Mutational analysis of a helical minibinder against a bacterial phosphoribosyltransferase domain-containing protein

A surface that mixes aromatic and aliphatic side chains with charged ones poses a double problem: a binder must shield the nonpolar groups from water while leaving the charges solvated or paired. The site studied here, on a bacterial phosphoribosyltransferase domain-containing protein, was of this kind, with tryptophan, phenylalanine and leucine residues spread over helices and loops alongside lysines and glutamates. All structures and effects on binding described here came from computation rather than measurement.

The target sequence was: MKKSDFKKLWNNLLDYIWPQFCLGCEQEGSLLCQTCLASIQLLPADYQAWPENQNDFVFSHCHVCLDYHQALTQNLIKNFKYQYLKILEEPLTEILAKKIEQLNLNKNFVITNIPLHQKKRKKRGFDQTEILAKNLSLKINVPYHALLTRSKNTKPQAQLERIERLNNLQQAFIINKIDQNLVKNKTIILIDDVATTGTTLNEAAKALRILAPKEIIALVLAKN

The starting binder, with 93 residues in three helices, was: EEFTKEELMELMEFLREMFRKLQKMQFELVRNGEDADDYLEVMDDMKRQFEDFGERAEDDGDGDWVNDFARLLRRIMREIERFIERYERRRRR

This is the structural model for those sequences.
């Protein structure tokens, strides 16, 4: 059997044994039917992710696209994240773009993402936040730069000297080598898929301040 | 052990029904506000096993991939059965 004939047969076998269900209505036959796609509604522009903790963060705002408690929201994000369903790139990117439009932001900004942990990136073979940030950059014609890397050698807090602990010298993120003029005095839009406490976003924002941006704004698909 | 074409098709039909059940369980977990991540990780691991098998069988064009595929299907089915039993027990009441 030719390799091309085997690959075609193999893909047909997998499509047969692995049925598709709509992530919204749960009906078999598609991954996202037109009705469920059309039903997607953004959270309001003034939605507050952490209304009681607003002043605790280095970023100015965190804008949230979708209500995490809706099943469609969770199914979209989780199935993109774990299974990399390429067909979901377009609807997820459109959601991010429509959120930016809703906010009426000045387009003098730079897009970056929270990098996936290196171990998870290796296991998955992709970084979902990087894909979304790059696709958003192309869709709205705004620059993307990979500004952050996860620190590899964080020590437990208890091993640090007292002075180091008070100064919080342990950092989760470091800045990649770039021309600082690409970011200086610009608004950074920091992309992530799901936020919880805002701690990861805040640590990334602390690192990004080194580049002297005008402002740091977080943009996430959902807040859990 | 040698598998007939009819036996392979029966395994595929049964596995298809088991994947349907897994997907329905994942949807139920999400609707109930429960953690579905274990389900998604197991499904990803199974997809990787199929992808790895497909690459090896493609490279070994003269190999006995049909019998090896049937054995893979049975192994995956046992994994799914154990996963479903654990989840149904945890959700009882």
């Amino acid at each position: 059997m030719k390799k091309s004939d085997f690959k075609k047969l193999w893909n047909n076998l997998l499509d047969y044994i692995w049925p598709q269900f709509c992530l919204g209505c749960e009906q078999e036959g598609s991954l996202l039917c037109q009705t469920c796609l059309a039903s997607i509604q953004l959270l309001p522009a003034d939605y507050q992710a952490w209304p009681e903790n607003q002043n605790d963060f280095v970023f100015s705002h965190c804008h949230v696209c979708l209500d995490y408690h809706q099943a469609l929201t969770q199914n979209l994000i989780k199935n993109f994240k774990y299974q990399y369903l390429k067909i979901l790139e377009e609807p997820l990117t459109e959601i991010l773009a429509k959120k930016i439009e809703q906010l009426n932001l000045n387009k003098n900004f730079v897009i970056t993402n929270i990098p996936l942990h290196q171990k998870k990136r290796k296991k998955r073979g992709f970084d979902q936040t990087e894909i979304l940030a790059k696709n958003l950059s192309l869709k709205i014609n705004v620059p993307y730069h990979a500004l952050l890397t996860r620190s590899k050698n964080t020590k437990p807090q208890a091993q640090l000297e007292r002075i180091e602990r008070l100064n919080n010298l342990q950092q989760a993120f470091i800045i990649n080598k770039i021309d600082q003029n690409l970011v200086k005095n610009k608004t950074i839009i920091l992309i992530d898929d799901v936020a919880t406490t805002g701690t990861t976003l805040n640590e990334a924002a602390k690192a990004l301040r080194i580049l002297a941006p005008k402002e740091i704004i977080a943009l996430v698909l959902a807040k859990n | 052990e040698e598998f007939t074409k009819e036996e392979l098709m029966e395994l595929m039909e049964f596995l298809r029904e088991m994947f349907r059940k897994l997907q329905k369980m994942q949807f139920e977990l999400v609707r109930n506000g429960e953690d579905a991540d274990d389900y998604l990780e197991v499904m990803d691991d199974m997809k990787r096993q199929f992808e790895d098998f497909g690459e090896r069988a493609e490279d070994d064009g003269d190999g006995d991939w049909v019998n090896d595929f049937a054995r893979l299907l049975r192994r995956i089915m046992r994994e799914i059965e154990r996963f479903i039993e654990r989840y149904e027990r945890r959700r009882r009441r």

Binder helix 1 lay along target Y16, I17 and the following loop, reaching as far as target N75. Helix 2 ran from target Y82 past W18 to W10 and F6, where helix 3 also made contact. Each mutant of the binder was compared with the reference, meaning the best design up to that point, initially the starting sequence.

With V30A+L40V, predicted affinity fell sharply. Binder V30 in helix 1 had rested against target A71 and Q74, which alanine only grazed, and binder Q26 lost its hydrogen bond to target N75. In helix 2, V40 still met target K78 and Y82. Shortening both side chains probably loosened this end of the interface.

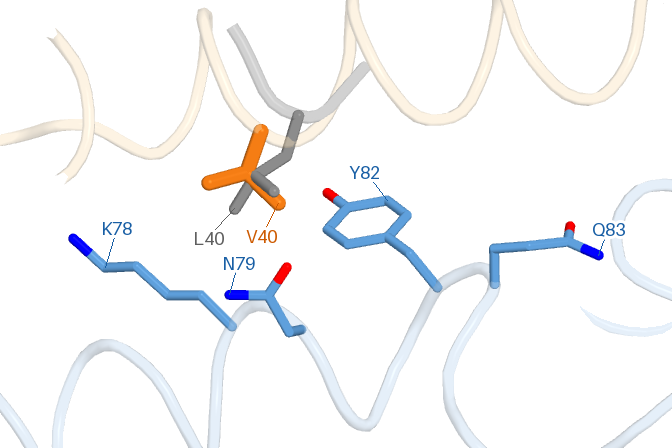
L40V beside target K78, N79, Y82 and Q83, with the old side chain in gray, the new one in orange and target residues in blue. Dashes in these pictures mark polar contacts in a single prediction; the text goes by what most predictions agree on, which may be fewer bonds.

The mutant L40F+K47R+E58A was predicted to boost binding and became the reference. Along helix 2, F40 kept leucine's contacts with target K78 and Y82 and added N79, R47 stayed on target W18, and A58 touched target K7 as well as K3 and F6. The broader ring may have filled the site better, offsetting the loss of binder D37's salt bridge to target K78, but no mutation was tested alone.

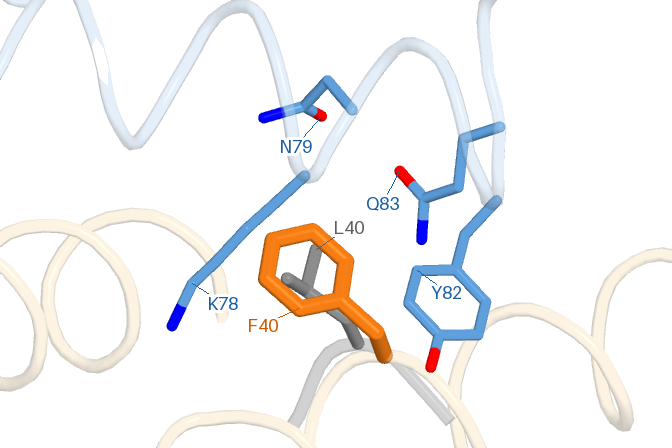
L40F with target K78, N79, Y82 and Q83.

Predicted binding was essentially unchanged by M43T+A57W+A58T, which was not retained. Binder T43 remained on target W18 and formed a hydrogen bond to Q83. Further along helix 2, W57 met only target F6, as alanine had, while T58 drew away from target K3, F6 and K7. Small gains and losses may have cancelled.

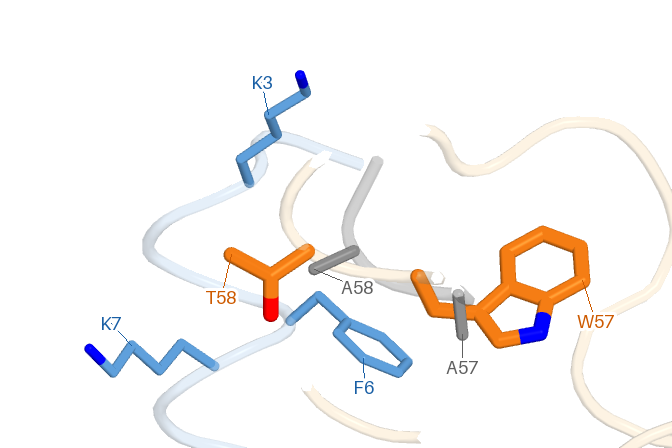
A58T and A57W near target K3, F6 and K7.

For E41Q+F53I+D59E, all in helix 2, predicted affinity was lower. Binder Q41 scarcely reached target K123, and E59 gave up the salt bridge that aspartate had made with target K3. I53 still touched target W10, but binder F50 exchanged its packing on that residue for a backbone hydrogen bond. A branched aliphatic group may have suited the flat indole less well than a phenyl ring.

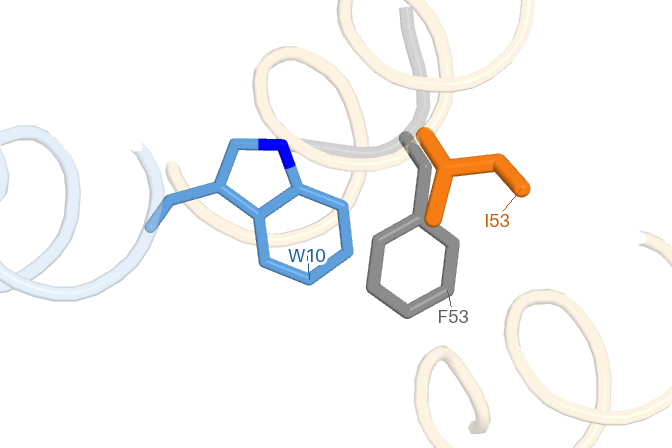
F53I next to target W10.

E13G+R20K+F27V was expected to reduce affinity greatly. In helix 1, glycine removed the hydrogen bond to target Y16, and K20, though still positive, lacked arginine's salt bridge to target E28. Binder F27 had spanned target F21, L23, E26 and N75, whereas valine hardly reached the surface. That lost packing was a plausible cause, and glycine may also have destabilized the helix.

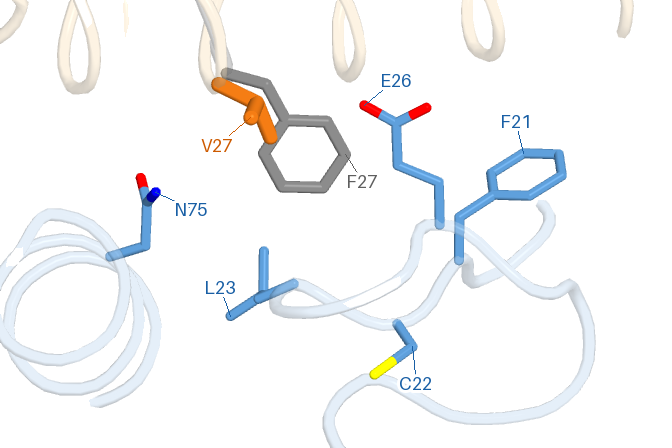
F27V among target F21, C22, L23, E26 and N75.

Predicted affinity was far lower for R16W+G54V. Binder R16 in helix 1 had paired with target E28, donated a hydrogen bond to the Y16 backbone and lain across Y16, I17 and P19. Tryptophan kept only I17, and binder E13 also lost hold of target Y16. New packing of V54, in helix 2, against target K7 and W10 apparently could not replace this polar network.

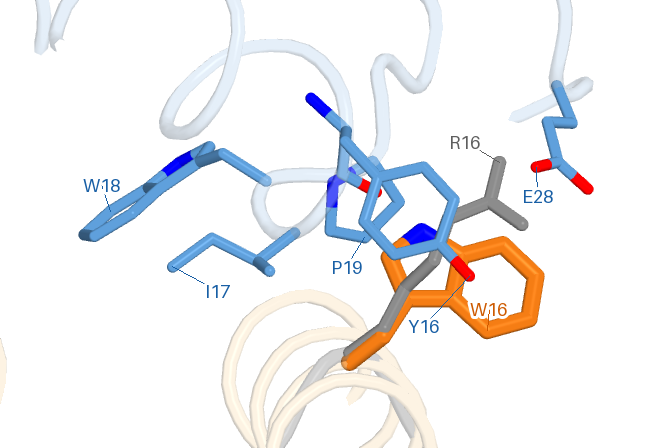
R16W with target Y16, I17, W18, P19 and E28.

Predicted affinity rose with M43A+E55R, and both helix 2 mutations were carried into the new reference. Binder A43 preserved methionine's contact with target W18 and also met Q83, while position 55 had no lasting target contact before or after. A smaller side chain may have let the helix settle closer, or the charge reversal may have acted indirectly; the contacts did not decide between these.

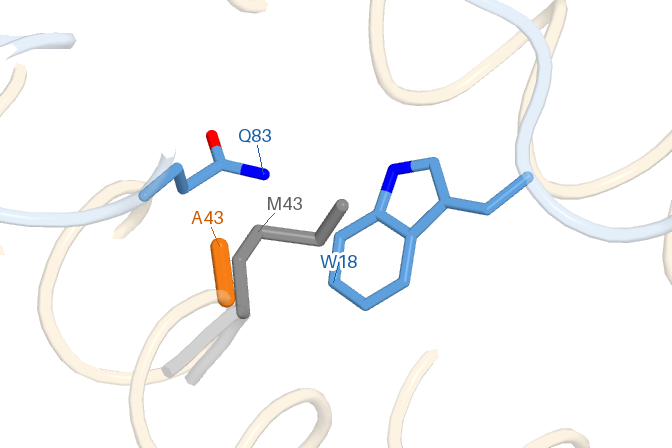
M43A beside target W18 and Q83.

D44G+W65F left predicted binding about the same, and the reference stood. Position 44 in helix 2 only brushed the target in either form. In helix 3, F65 kept target F6 and added W10, which perhaps balanced the loss of a hydrogen bond from binder R48 to the backbone of target R124.

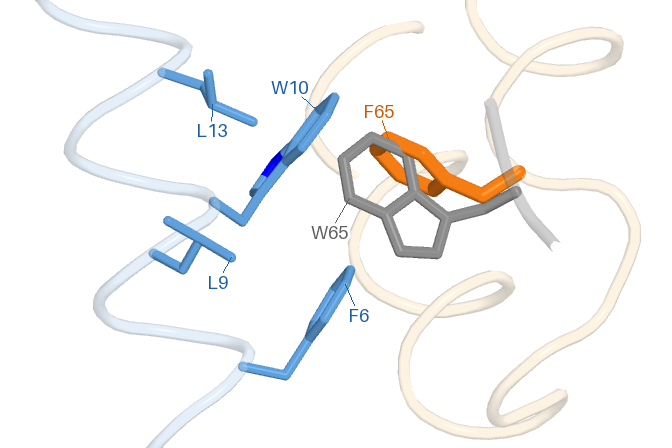
W65F near target F6, L9, W10 and L13.

The pair F19Y+F53I was predicted to diminish binding markedly. In helix 1, position 19 shifted from target I17 and W18 to W18 and P19, while I53 stayed on target W10. Binder R16 lost target I17, and binder A43 and R47 lost target W18. The added hydroxyl may have fitted poorly in this nonpolar region, although F53I had already appeared in an unfavorable mutant.

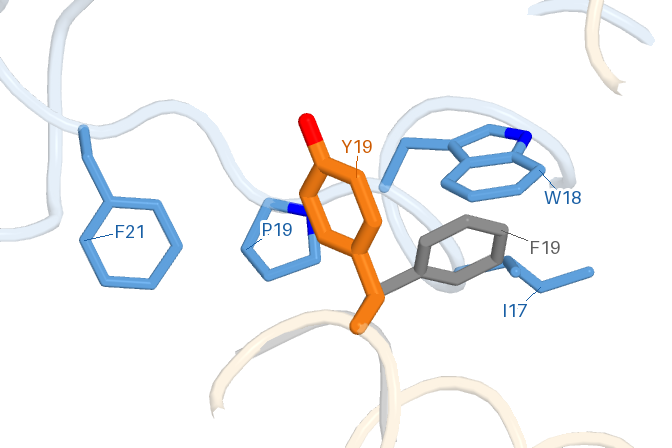
F19Y with target I17, W18, P19 and F21.

Predicted affinity held level with F19I+D44G+F50L, so the reference was kept. Binder I19 retained target W18 but not I17, and G44 remained peripheral. In helix 2, L50 still lay against target L14 and W18, with a backbone hydrogen bond replacing the packing on W10. Keeping both positions hydrophobic may have sufficed, perhaps helped by a new salt bridge from binder E41 to target K123.

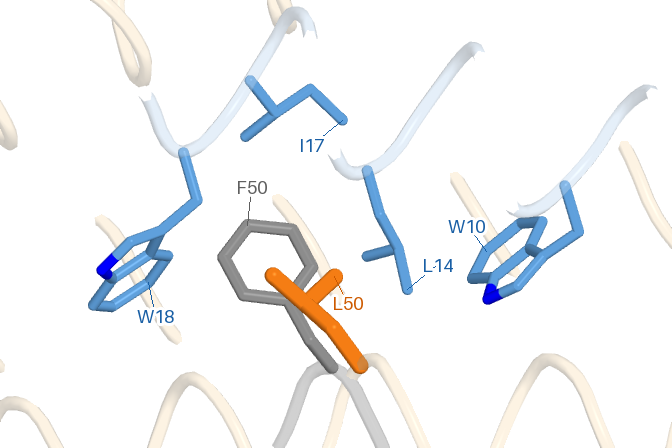
F50L among target W10, L14, I17 and W18.

In R20W+M46I+G54N, predicted binding was reduced. Binder W20 touched target F21 and E28 but could not form arginine's salt bridge. In helix 2, I46 stayed on target W18 and N54 came against target W10. Binder R16 lost target P19 and binder R48 lost target R124, suggesting that the new side chains disturbed the wider fit.

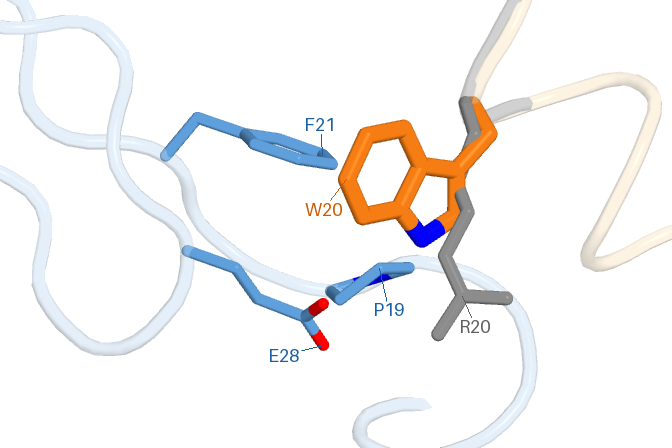
R20W beside target P19, F21 and E28.

A58P+R91K made no appreciable difference to predicted affinity and was not adopted. Proline touched target F6 as alanine had, perhaps tolerated because it lay near the end of helix 2, and position 91 in helix 3 remained out of contact. The salt bridge between binder D59 and target K3 disappeared without evident cost.

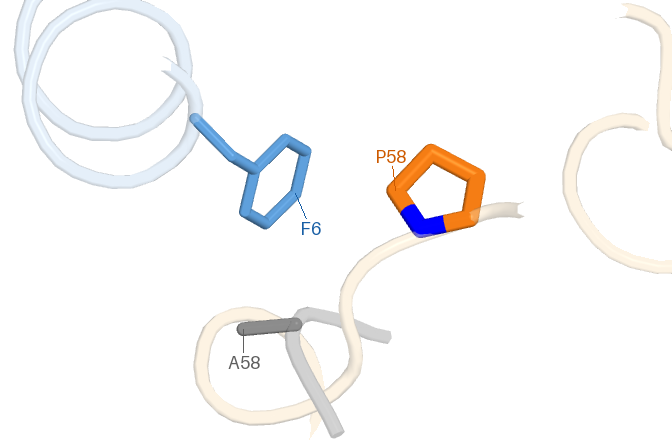
A58P next to target F6, with the old binder superimposed on the new pose.

Predicted affinity fell with F19I+W65F. Binder I19 held both target I17 and W18, and F65 added target W10 and L13 to F6, although binder A43 lost target W18. Each mutation had appeared in a neutral mutant, and the contacts did not explain why this combination fared worse.

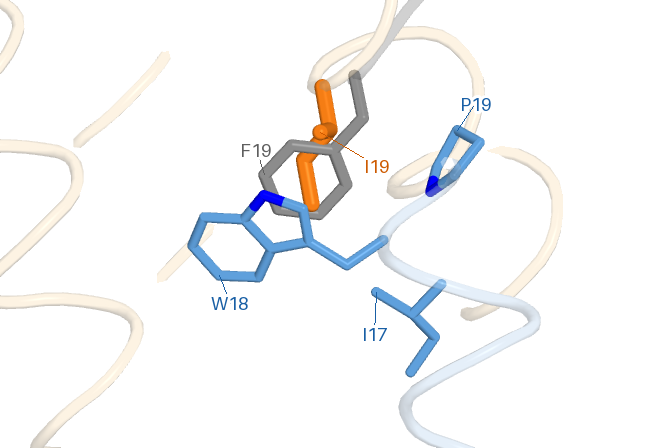
F19I with target I17, W18 and P19.

A large fall in predicted affinity accompanied Y39K+D59P, at opposite ends of helix 2. Position 39 lost its marginal contact with target Q83, and P59 lay against target F6 instead of pairing with K3. Binder F40 also lost target N79. Since the K3 salt bridge had seemed dispensable, backbone strain from proline or loss of tyrosine packing within the binder was a likelier cause.

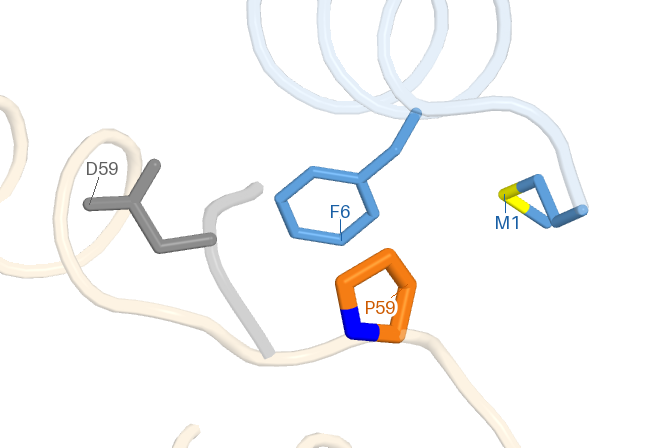
D59P near target M1 and F6, with the old binder superimposed on the new pose.

With R20I+W65F+F83Q, predicted binding was effectively unchanged, as was the reference. Binder I20 gave up the salt bridge to target E28 but covered P19 as well as F21. F65 again reached target W10, and binder position 83 in helix 3 stayed clear of the target. Charge at position 20 therefore seemed replaceable by suitable nonpolar packing, possibly because binder R16 still paired with target E28.

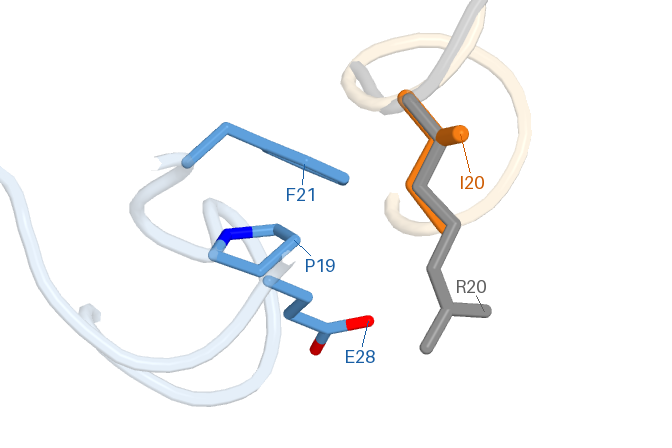
R20I beside target P19, F21 and E28.

F27I+V30A+F53D was expected to reduce affinity severely. The binder could not be placed reliably on the target, so its new contacts were unknown. The mutations shrank the side chains that had covered target F21, L23, A71 and Q74 and put a carboxylate where a ring had met target W10, probably weakening both ends of the interface.

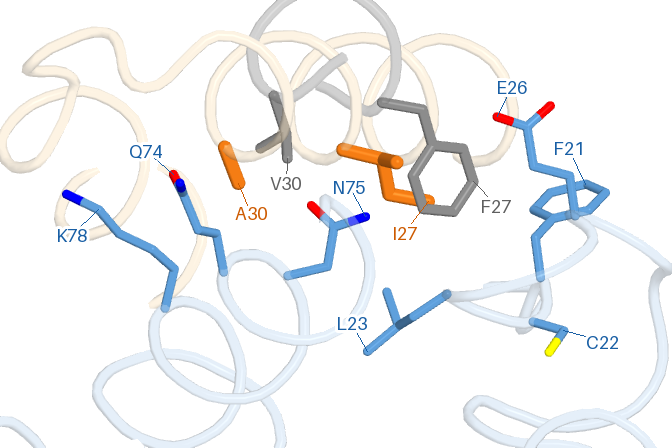
F27I and V30A with target F21, L23, E26, Q74 and N75.

Predicted affinity was lower for R31K+D59E+L73A. In helix 1, K31 preserved the salt bridge to target E26, whereas E59 again failed to pair with target K3. In helix 3, A73 lost leucine's faint contact with target I17. Binder F69 also left target I17, and binder A43 and F50 left target W18, so L73 may have supported these residues from within the bundle.

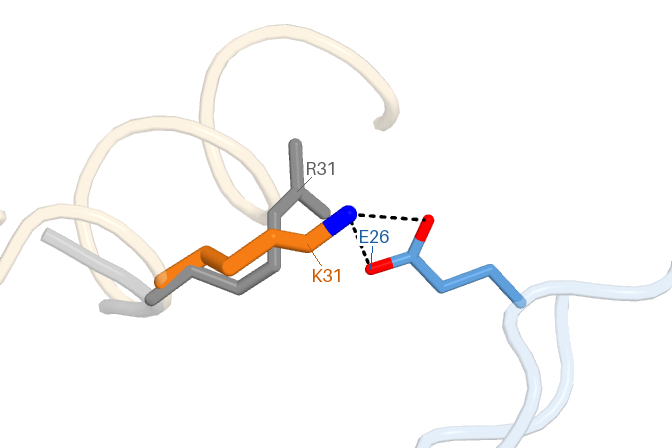
R31K next to target E26.

The best design overall was the starting binder with L40F+M43A+K47R+E55R+E58A. Its predicted affinity was higher than that of the start, and its interface was modelled with confidence.

Its sequence was: EEFTKEELMELMEFLREMFRKLQKMQFELVRNGEDADDYFEVADDMRRQFEDFGRRAADDGDGDWVNDFARLLRRIMREIERFIERYERRRRR

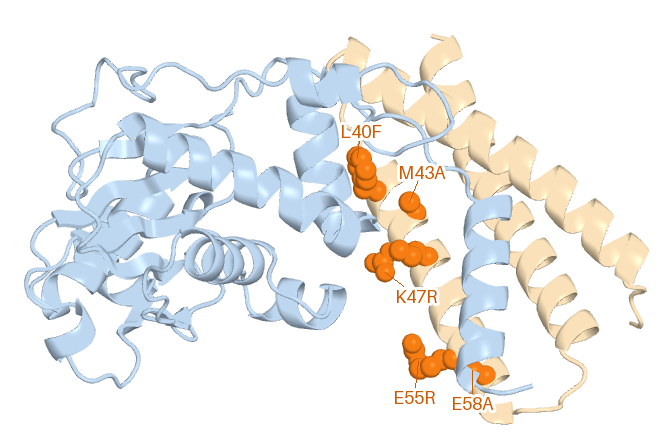
The final complex, with the target in pale blue, the binder in pale orange and side chains that differ from the start as orange spheres.

Taken together, the predictions favored an extended hydrophobic face with polar anchors, although mutations always came in groups and individual roles remained inferences. At one end, they favored a large ring at binder position 27 over target F21 and L23, valine at 30 against target A71 and Q74, and phenylalanine at 40 against target K78, N79 and Y82. Around target W18, they favored nonpolar residues at binder positions 19, 46 and 50, with alanine sufficient at 43. At the other end, the preferred design covered target W10 and F6 with the aromatic binder residues F53, W65 and F69. Arginine at binder position 16 appeared to be the main polar anchor, joining target E28 to the Y16 backbone, with binder E13 and R31 engaging target Y16 and E26.

Binder positions 44, 57 and 58 seemed more permissive, as did 20 when given isoleucine. The predictions disfavored mutants that shrank binder F27, V30 or L73, replaced R16 with tryptophan, added a hydroxyl to F19, removed the ring at 53, or combined lysine at 39 with proline at 59.